The target is the bacterial ribonuclease VapC.

Target sequence: MIAEAFLDTNILLYACSAAPDDAEKKARATDLILTTRFALSSQVLQEFIANALRKPALGISESGIDATLELATHAPVKPVDLELIIRAVALRRRFQISHWDATIVAAAQALGCETLYSEDLSHGQDFEGLRVINPFL

Starting binder sequence: DDDDDEGLTEKERRRRRALREFLAFLERMEKYVEEELENGSDVGEVLAKASFGIDIRLDALEQ

Predicted structure:
């Protein structure tokens, strides 16, 4: 099945957050996950786990990590391999974005996504047919 | 109904709020499932997304 959209790491973090200040974004993120044919990458999952462990204020437990990994078994997950890294380097140079953002874009492009949901990349930016949408605006 | 919110402890208020938010999520989930029923969507995928929404809300309550 071809995914419609790619989810950046913050979507997963807000969906799982127990922080009271995140309640509105949590509702939006969980609705997005519910209603979207989404894809992920191994980088997104690694960043999610790293942030969940490093930011105790988010209140994401091991159970929240397990739930996210179970969800991911039902979606396309693009591995980050050498070919993807080479593409990310080219995107970084061309678009003057961070390498980590370029790797997210490269994964979304490789999976054929039309939309990248991201809080941190510029809303409306186009990466060769991949359009960034900030769902929290 | 809960006419007695003003007599509740902080812990009890948080519990009630969490249950109301969970009910709101269940209402959104019901609507989503009805739409996917009409679309002939894959049942496993629909149930996995719904289960995730339940799981992360249960996890948040235990924090």
């Amino acid at each position: 099945m071809i995914a419609e959209a790619f989810l950046d790491t913050n979507i997963l973090l807000y969906a799982c957050s127990a922080a009271p200040d995140d309640a509105e974004k949590k509702a939006r993120a969980t609705d997005l996950i519910l209603t979207t044919r989404f894809a992920l990458s191994s980088q997104v999952l690694q960043e999610f786990i790293a942030n969940a462990l490093r930011k105790p204020a988010l209140g994401i437990s091991e159970s929240g990590i397990d739930a996210t990994l179970e969800l991911a078994t039902h979606a396309p997950v693009k591995p980050v391999d050498l070919e993807l890294i080479i593409r990310a380097v080219a995107l970084r140079r061309r678009f003057q974005i961070s390498h980590w953002d370029a790797t997210i874009v490269a994964a979304a492009q490789a999976l054929g996504c039309e939309t990248l949901y991201s809080e941190d990349l510029s809303h409306g930016q186009d990466f060769e047919g991949l359009r960034v949408i900030n769902p929290f605006l | 109904d809960d006419d007695d919110d003003e007599g509740l402890t902080e812990k009890e208020r948080r519990r009630r709020r969490a249950l109301r938010e969970f009910l709101a999520f269940l209402e959104r989930m019901e609507k989503y499932v009805e739409e996917e029923l009409e679309n002939g969507s894959d049942v496993g995928e629909v149930l996995a997304k719904a289960s995730f929404g339940i799981d992360i809300r249960l996890d948040a309550l235990e924090q």

All structures and binding effects described here come from computation rather than measurement.

## Candidate 1

Q: The starting binder is our template, the design to beat. Its Lys49 touches target Leu34 and Phe38 and hydrogen-bonds to the Thr36 backbone, while its Phe52 nestles among target Ala15, Cys16, Ile33, Ala67, Thr68 and Leu71. What do Lys49Asn and Phe52Ser do together?

A: Computed binding goes down sharply, and no reliable bound structure emerges. Serine probably leaves the largely hydrophobic pocket empty, though either mutation could be responsible.

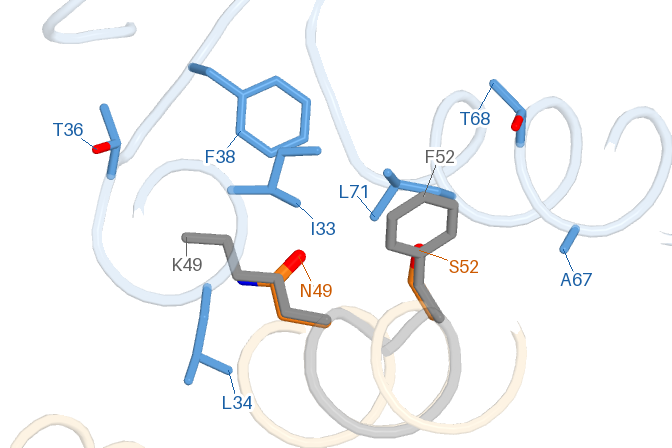
Phe52Ser and Lys49Asn overlaid on the template's pose, with old side chains gray, new ones orange and target residues, including Leu34 and Leu71, blue. Throughout, dashed lines are the polar contacts of just the one model drawn; the text goes by what most predictions agree on, which may be fewer bonds.

## Candidate 2

Q: Binder Arg28 forms a salt bridge with target Asp31. What if Arg28Met accompanies Lys49Thr, which replaces the lysine reaching target Thr36?

A: The pair is predicted to weaken binding greatly, leaving the binder's placement uncertain. Methionine cannot form the salt bridge, and threonine may be too short to reach the target backbone.

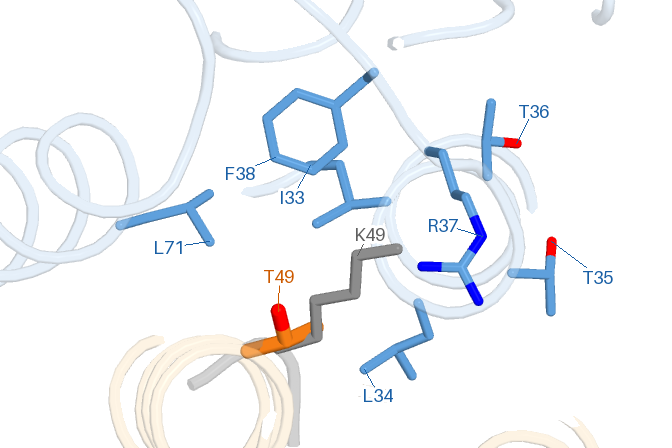
Lys49Thr beside target Leu34, Thr36 and Phe38.

## Candidate 3

Q: On the binder's second helix, Asp55 grazes target Ala67, and Ile56 rests against target Cys16 and Thr30. How do Asp55Lys and Ile56Met fare?

A: Computed binding goes up, and this becomes the template. Lys55 hydrogen-bonds to target Ser63 and lies against Ala67, while Met56 meets target Ala15 and Cys16. Longer, flexible side chains may fit this surface better, but their contributions cannot be separated.

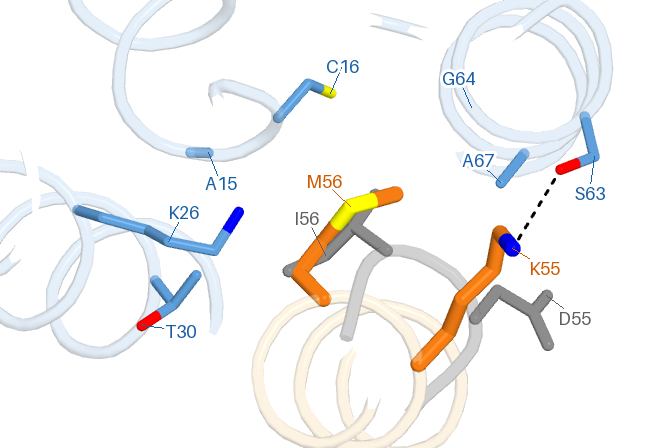
Asp55Lys and Ile56Met near target Ala15, Cys16, Ser63 and Ala67.

## Candidate 4

Q: Binder Gly44 only brushes target His74. What does Gly44Lys do?

A: Computed binding is about the same, so the template stays. Lysine also makes only glancing contact with His74, suggesting a position at the interface's rim.

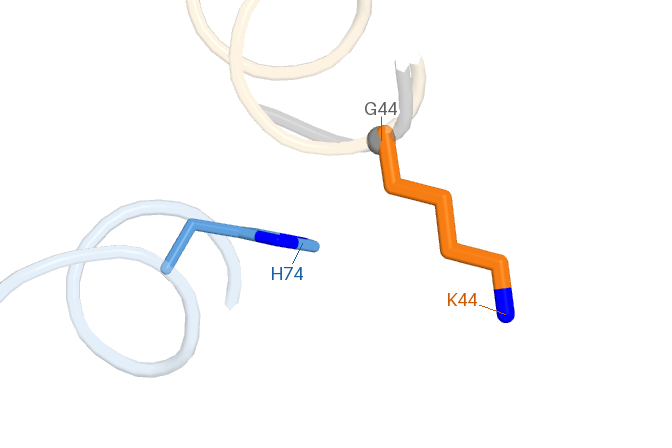
Gly44Lys near target His74.

## Candidate 5

Q: What about Gly44Asn near target His74, Lys49Tyr where lysine bonds to the backbone of target Leu34 and Thr36, and Phe52Tyr in the hydrophobic pocket?

A: Computed binding drops steeply, with no dependable pose. Tyrosine at 52 may bury a hydroxyl without a partner, and tyrosine at 49 may fail to replace lysine's hydrogen bonds.

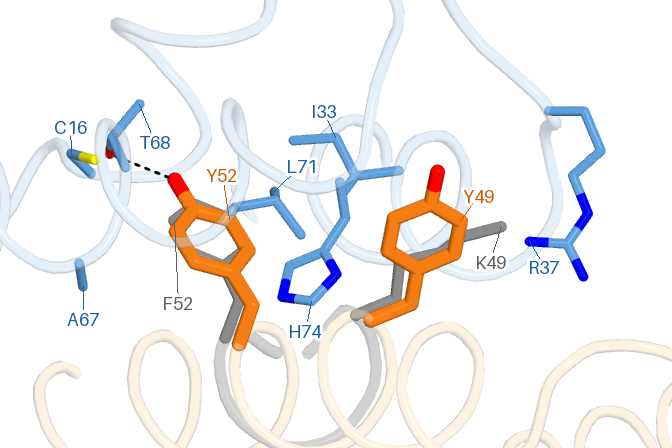
Phe52Tyr and Lys49Tyr among target Cys16, Ile33, Arg37 and Leu71.

## Candidate 6

Q: Phe25, on the binder's first helix, leans on target Leu34. What follows from Phe25Ser?

A: The mutation is predicted to weaken binding. Serine makes no lasting target contact, so the likely cost is lost hydrophobic cover over Leu34.

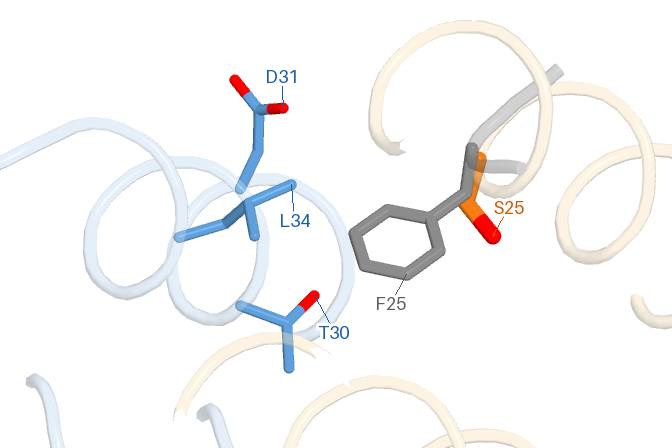
Phe25Ser opposite target Thr30, Asp31 and Leu34.

## Candidate 7

Q: Binder Met56 lies against target Ala15 and Cys16. How does Met56Lys compare?

A: Computed binding goes down. Lys56 keeps those contacts, adds target Thr30 and bonds through its backbone to target Lys26, but binder Phe52 and Lys55 lose some packing. A charge probably suits this nonpolar patch poorly.

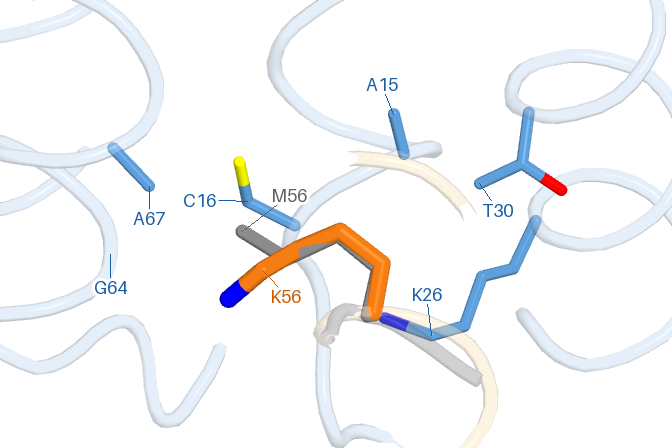
Met56Lys near target Ala15, Cys16, Lys26 and Thr30.

## Candidate 8

Q: Binder Glu36 forms a salt bridge with target Arg37, and binder Lys49 bonds to the target backbone. Binder Arg57 hydrogen-bonds to target Ala27 and Thr30 and pairs with Asp31. What do Glu36Gln, Lys49Arg and Arg57Asp do?

A: Together they are predicted to weaken binding severely, and no trustworthy pose results. Losing salt bridges and placing a negative charge near target Asp31 are plausible causes, as is arginine's bulkier tip at 49.

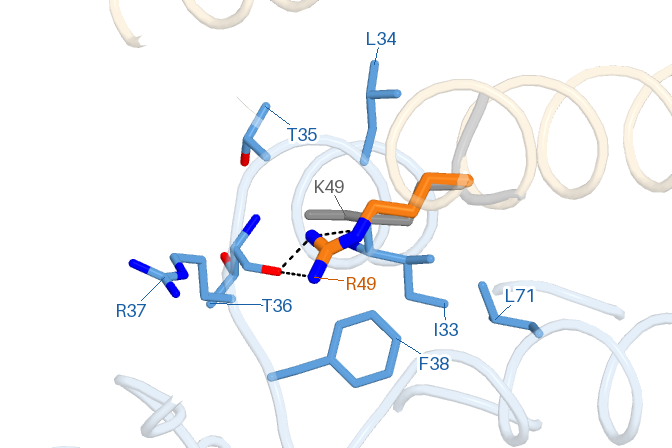
Lys49Arg beside target Leu34, Thr36 and Arg37.

## Candidate 9

Q: What happens with Gly44Ser, a small addition where the binder's glycine skims target His74?

A: Computed binding holds about steady, and the template keeps glycine. Serine, like lysine, scarcely engages His74, which probably explains the tolerance.

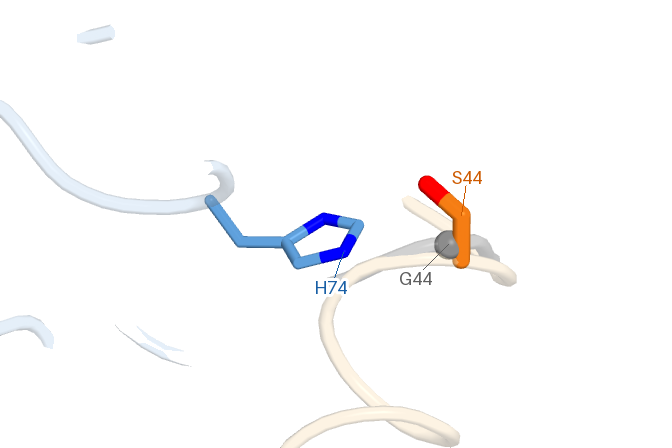
Gly44Ser near target His74.

## Candidate 10

Q: Met29, on the binder's first helix, touches target Leu34. What is the effect of Met29Arg?

A: Computed binding goes far down, and the binder cannot be placed reliably. Arginine likely forces a charge into the hydrophobic cluster around Leu34.

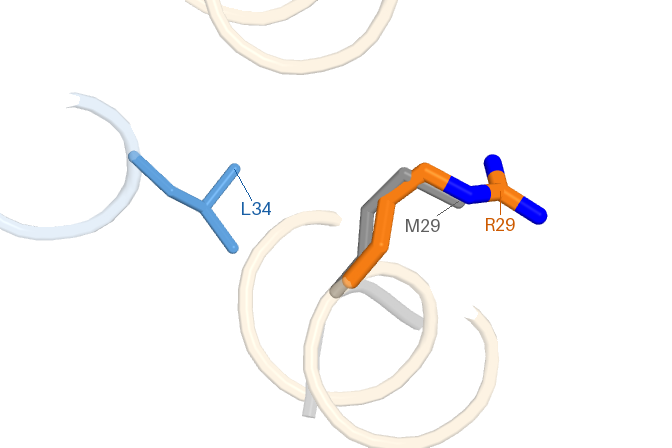
Met29Arg beside target Leu34.

## Candidate 11

Q: How does Met56Trp fare, replacing the binder's methionine on target Ala15 and Cys16?

A: It is predicted to weaken binding, and the pose becomes uncertain. The rigid rings may be too bulky. Taken with the lysine result, this suggests a site that prefers a flexible, uncharged side chain.

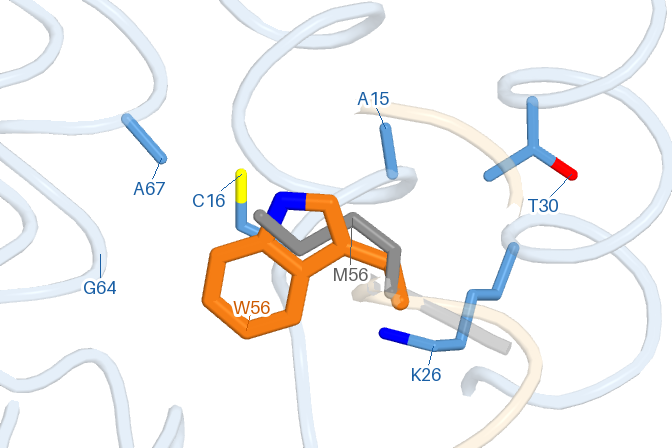
Met56Trp near target Ala15, Cys16 and Gly64.

## Candidate 12

Q: Glu21, on the binder's first helix, has no persistent contact with the target. What does Glu21Leu do?

A: Computed binding goes up, and Leu21 joins the template. It touches target Ala23, while binder Phe25 now reaches target Thr30. Leucine probably extends the hydrophobic face, and removing a negative charge near target Glu24 may also help.

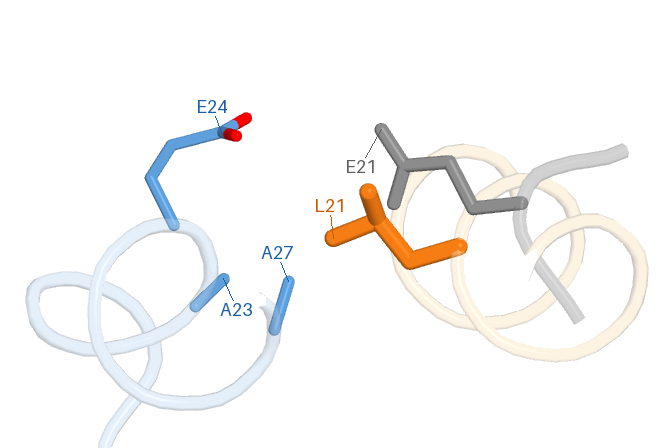
Glu21Leu opposite target Ala23, Glu24 and Ala27.

## Candidate 13

Q: In this template, binder Arg57 touches target Ala27 and hydrogen-bonds to Thr30. What comes of Arg57Tyr?

A: The mutation is predicted to strengthen binding greatly and is carried forward. Tyr57 retains a hydrogen bond to target Thr30 while lying against Lys26 and Thr30, and binder Met56 and Ala60 gain contacts with target Gly64 and Ala18, respectively. The ring seems to offer broad packing without sacrificing the polar link.

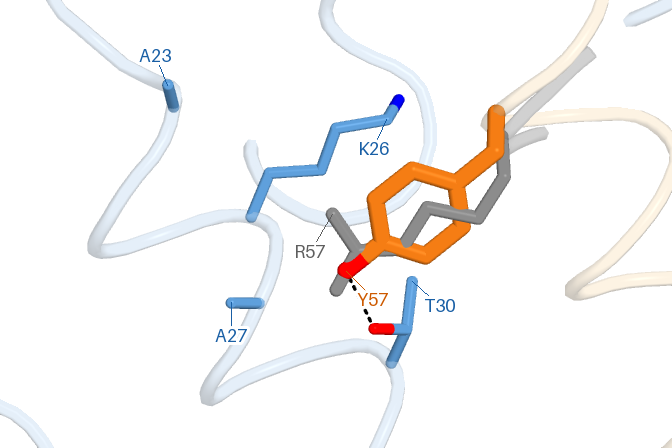
Arg57Tyr beside target Lys26, Ala27 and Thr30.

## Candidate 14

Q: Binder Tyr32 covers target Leu34 and Thr35 and hydrogen-bonds to the Leu34 backbone. How does Tyr32Trp compare?

A: Computed binding is essentially unchanged, so the template stays. Tryptophan keeps the packing but loses the hydrogen bond. Binder Lys49 now bonds to that backbone, perhaps compensating.

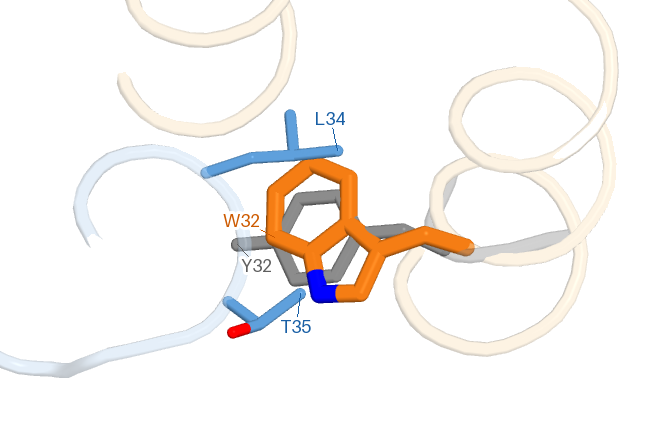
Tyr32Trp over target Leu34 and Thr35.

## Candidate 15

Q: Binder Arg17 bonds to the backbone of target Pro20, Arg28 pairs with target Asp31, and Tyr32 covers target Leu34 and Thr35. What do Arg17Met, Arg28Tyr and Tyr32Ile do?

A: Computed binding goes down sharply, and the binder shifts. Met17 has no stable contact, Tyr28 offers target Asp31 a hydrogen bond in place of the salt bridge, and Ile32 misses target Thr35. These changes probably combine to loosen the first helix's hold.

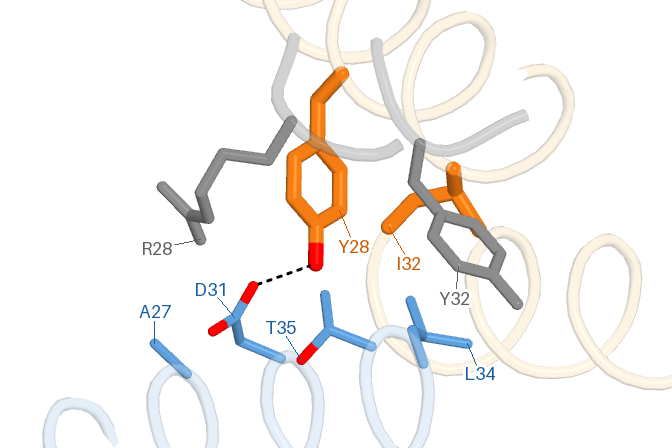
Arg28Tyr and Tyr32Ile near target Asp31, Leu34 and Thr35.

## Candidate 16

Q: Binder Leu21 meets target Ala23, Ala48 meets target His74, and Phe52 occupies the pocket. What follows from Leu21Met, Ala48Lys and Phe52His?

A: The combination is predicted to weaken binding greatly, with no convincing bound arrangement. Histidine may be too polar for the pocket and lysine may crowd His74, but neither effect is isolated.

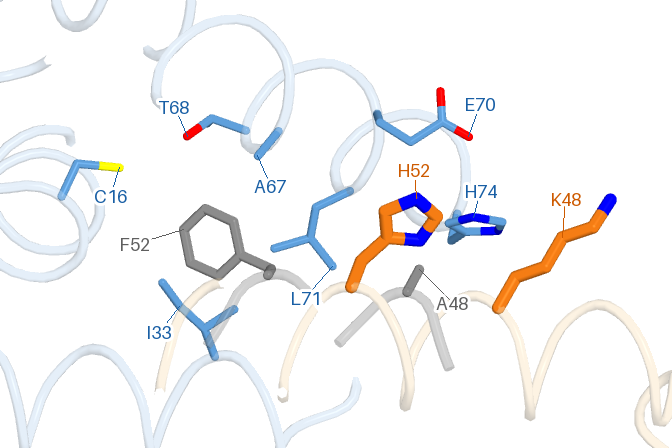
Phe52His and Ala48Lys near target Ile33, Leu71 and His74.

## Candidate 17

Q: Binder Phe52 spans the pocket from target Ala15 and Cys16 to Leu71. What does Phe52Met do on its own?

A: Computed binding falls steeply. Met52 keeps target Ala67 and Leu71 but loses Ala15, Cys16, Ile33 and Thr68. Being hydrophobic is apparently insufficient without the ring's breadth.

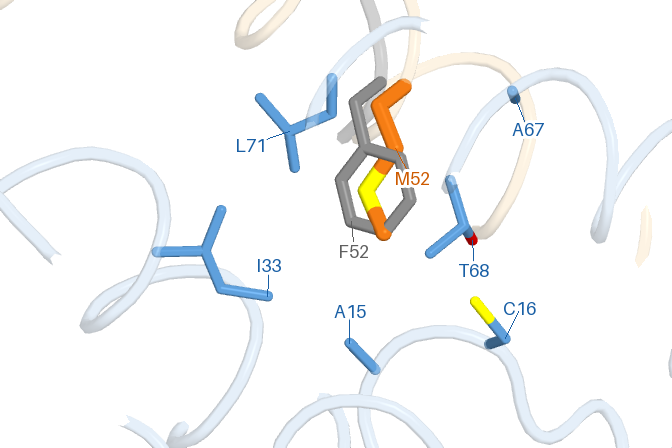
Phe52Met amid target Ala15, Cys16, Ile33, Ala67, Thr68 and Leu71.

## Candidate 18

Q: Binder Arg14 touches target Pro20, Ala18 has no regular target partner, and Tyr32 covers target Leu34 and Thr35. How do Arg14Asn, Ala18Ile and Tyr32Trp fare?

A: Computed binding goes up, and all three mutations are kept. Asn14 and Trp32 preserve the earlier packing, Ile18 reaches target Ala23, and binder Leu21 adds target Ala27. Since Tyr32Trp alone is neutral, the gain probably involves positions 14 or 18. Isoleucine's new contact is a plausible but unproven cause.

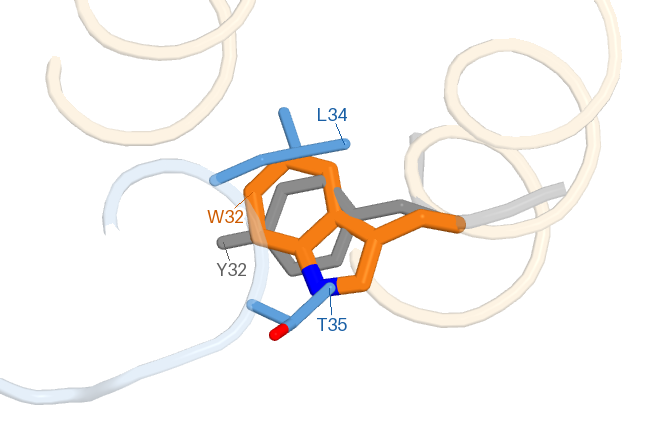
Tyr32Trp beside target Leu34 and Thr35.

## What VapC wants from a binder

Candidate 18 is the best design overall, with predicted binding far stronger than at the start. It carries Arg14Asn, Ala18Ile, Glu21Leu, Tyr32Trp, Asp55Lys, Ile56Met and Arg57Tyr.

Final binder sequence: DDDDDEGLTEKERNRRRILRLFLAFLERMEKWVEEELENGSDVGEVLAKASFGIKMYLDALEQ

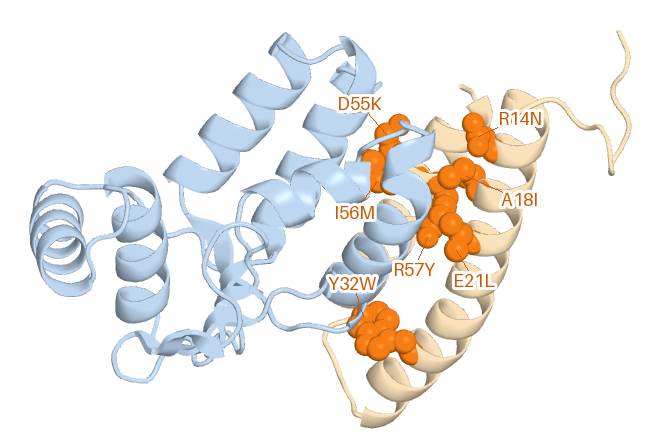
The final complex, with the target pale blue, the binder pale orange and side chains that differ from the start as orange spheres.

On the binder's second helix, the predictions favor phenylalanine at 52 to fill the hydrophobic pocket, flexible methionine at 56 against target Ala15 and Cys16, and tyrosine at 57 to pack and hydrogen-bond at target Thr30. They also support lysines at 49 and 55, reaching the target backbone and Ser63 respectively, although neither position is tested alone.

On the first helix, they favor hydrophobic side chains around target Leu34: phenylalanine at 25, methionine at 29, and tyrosine or tryptophan at 32. Leucine at 21, and perhaps isoleucine at 18, extend that face toward target Ala23. Arginines at 17 and 28 complement target Glu24 and Asp31, though the evidence for keeping them comes from combined mutations.

Position 44 makes little predicted difference as glycine, serine or lysine. The predictions argue against a positive charge at 29 or 56, tryptophan's bulk at 56, and giving up the aromatic ring at 25 or 52.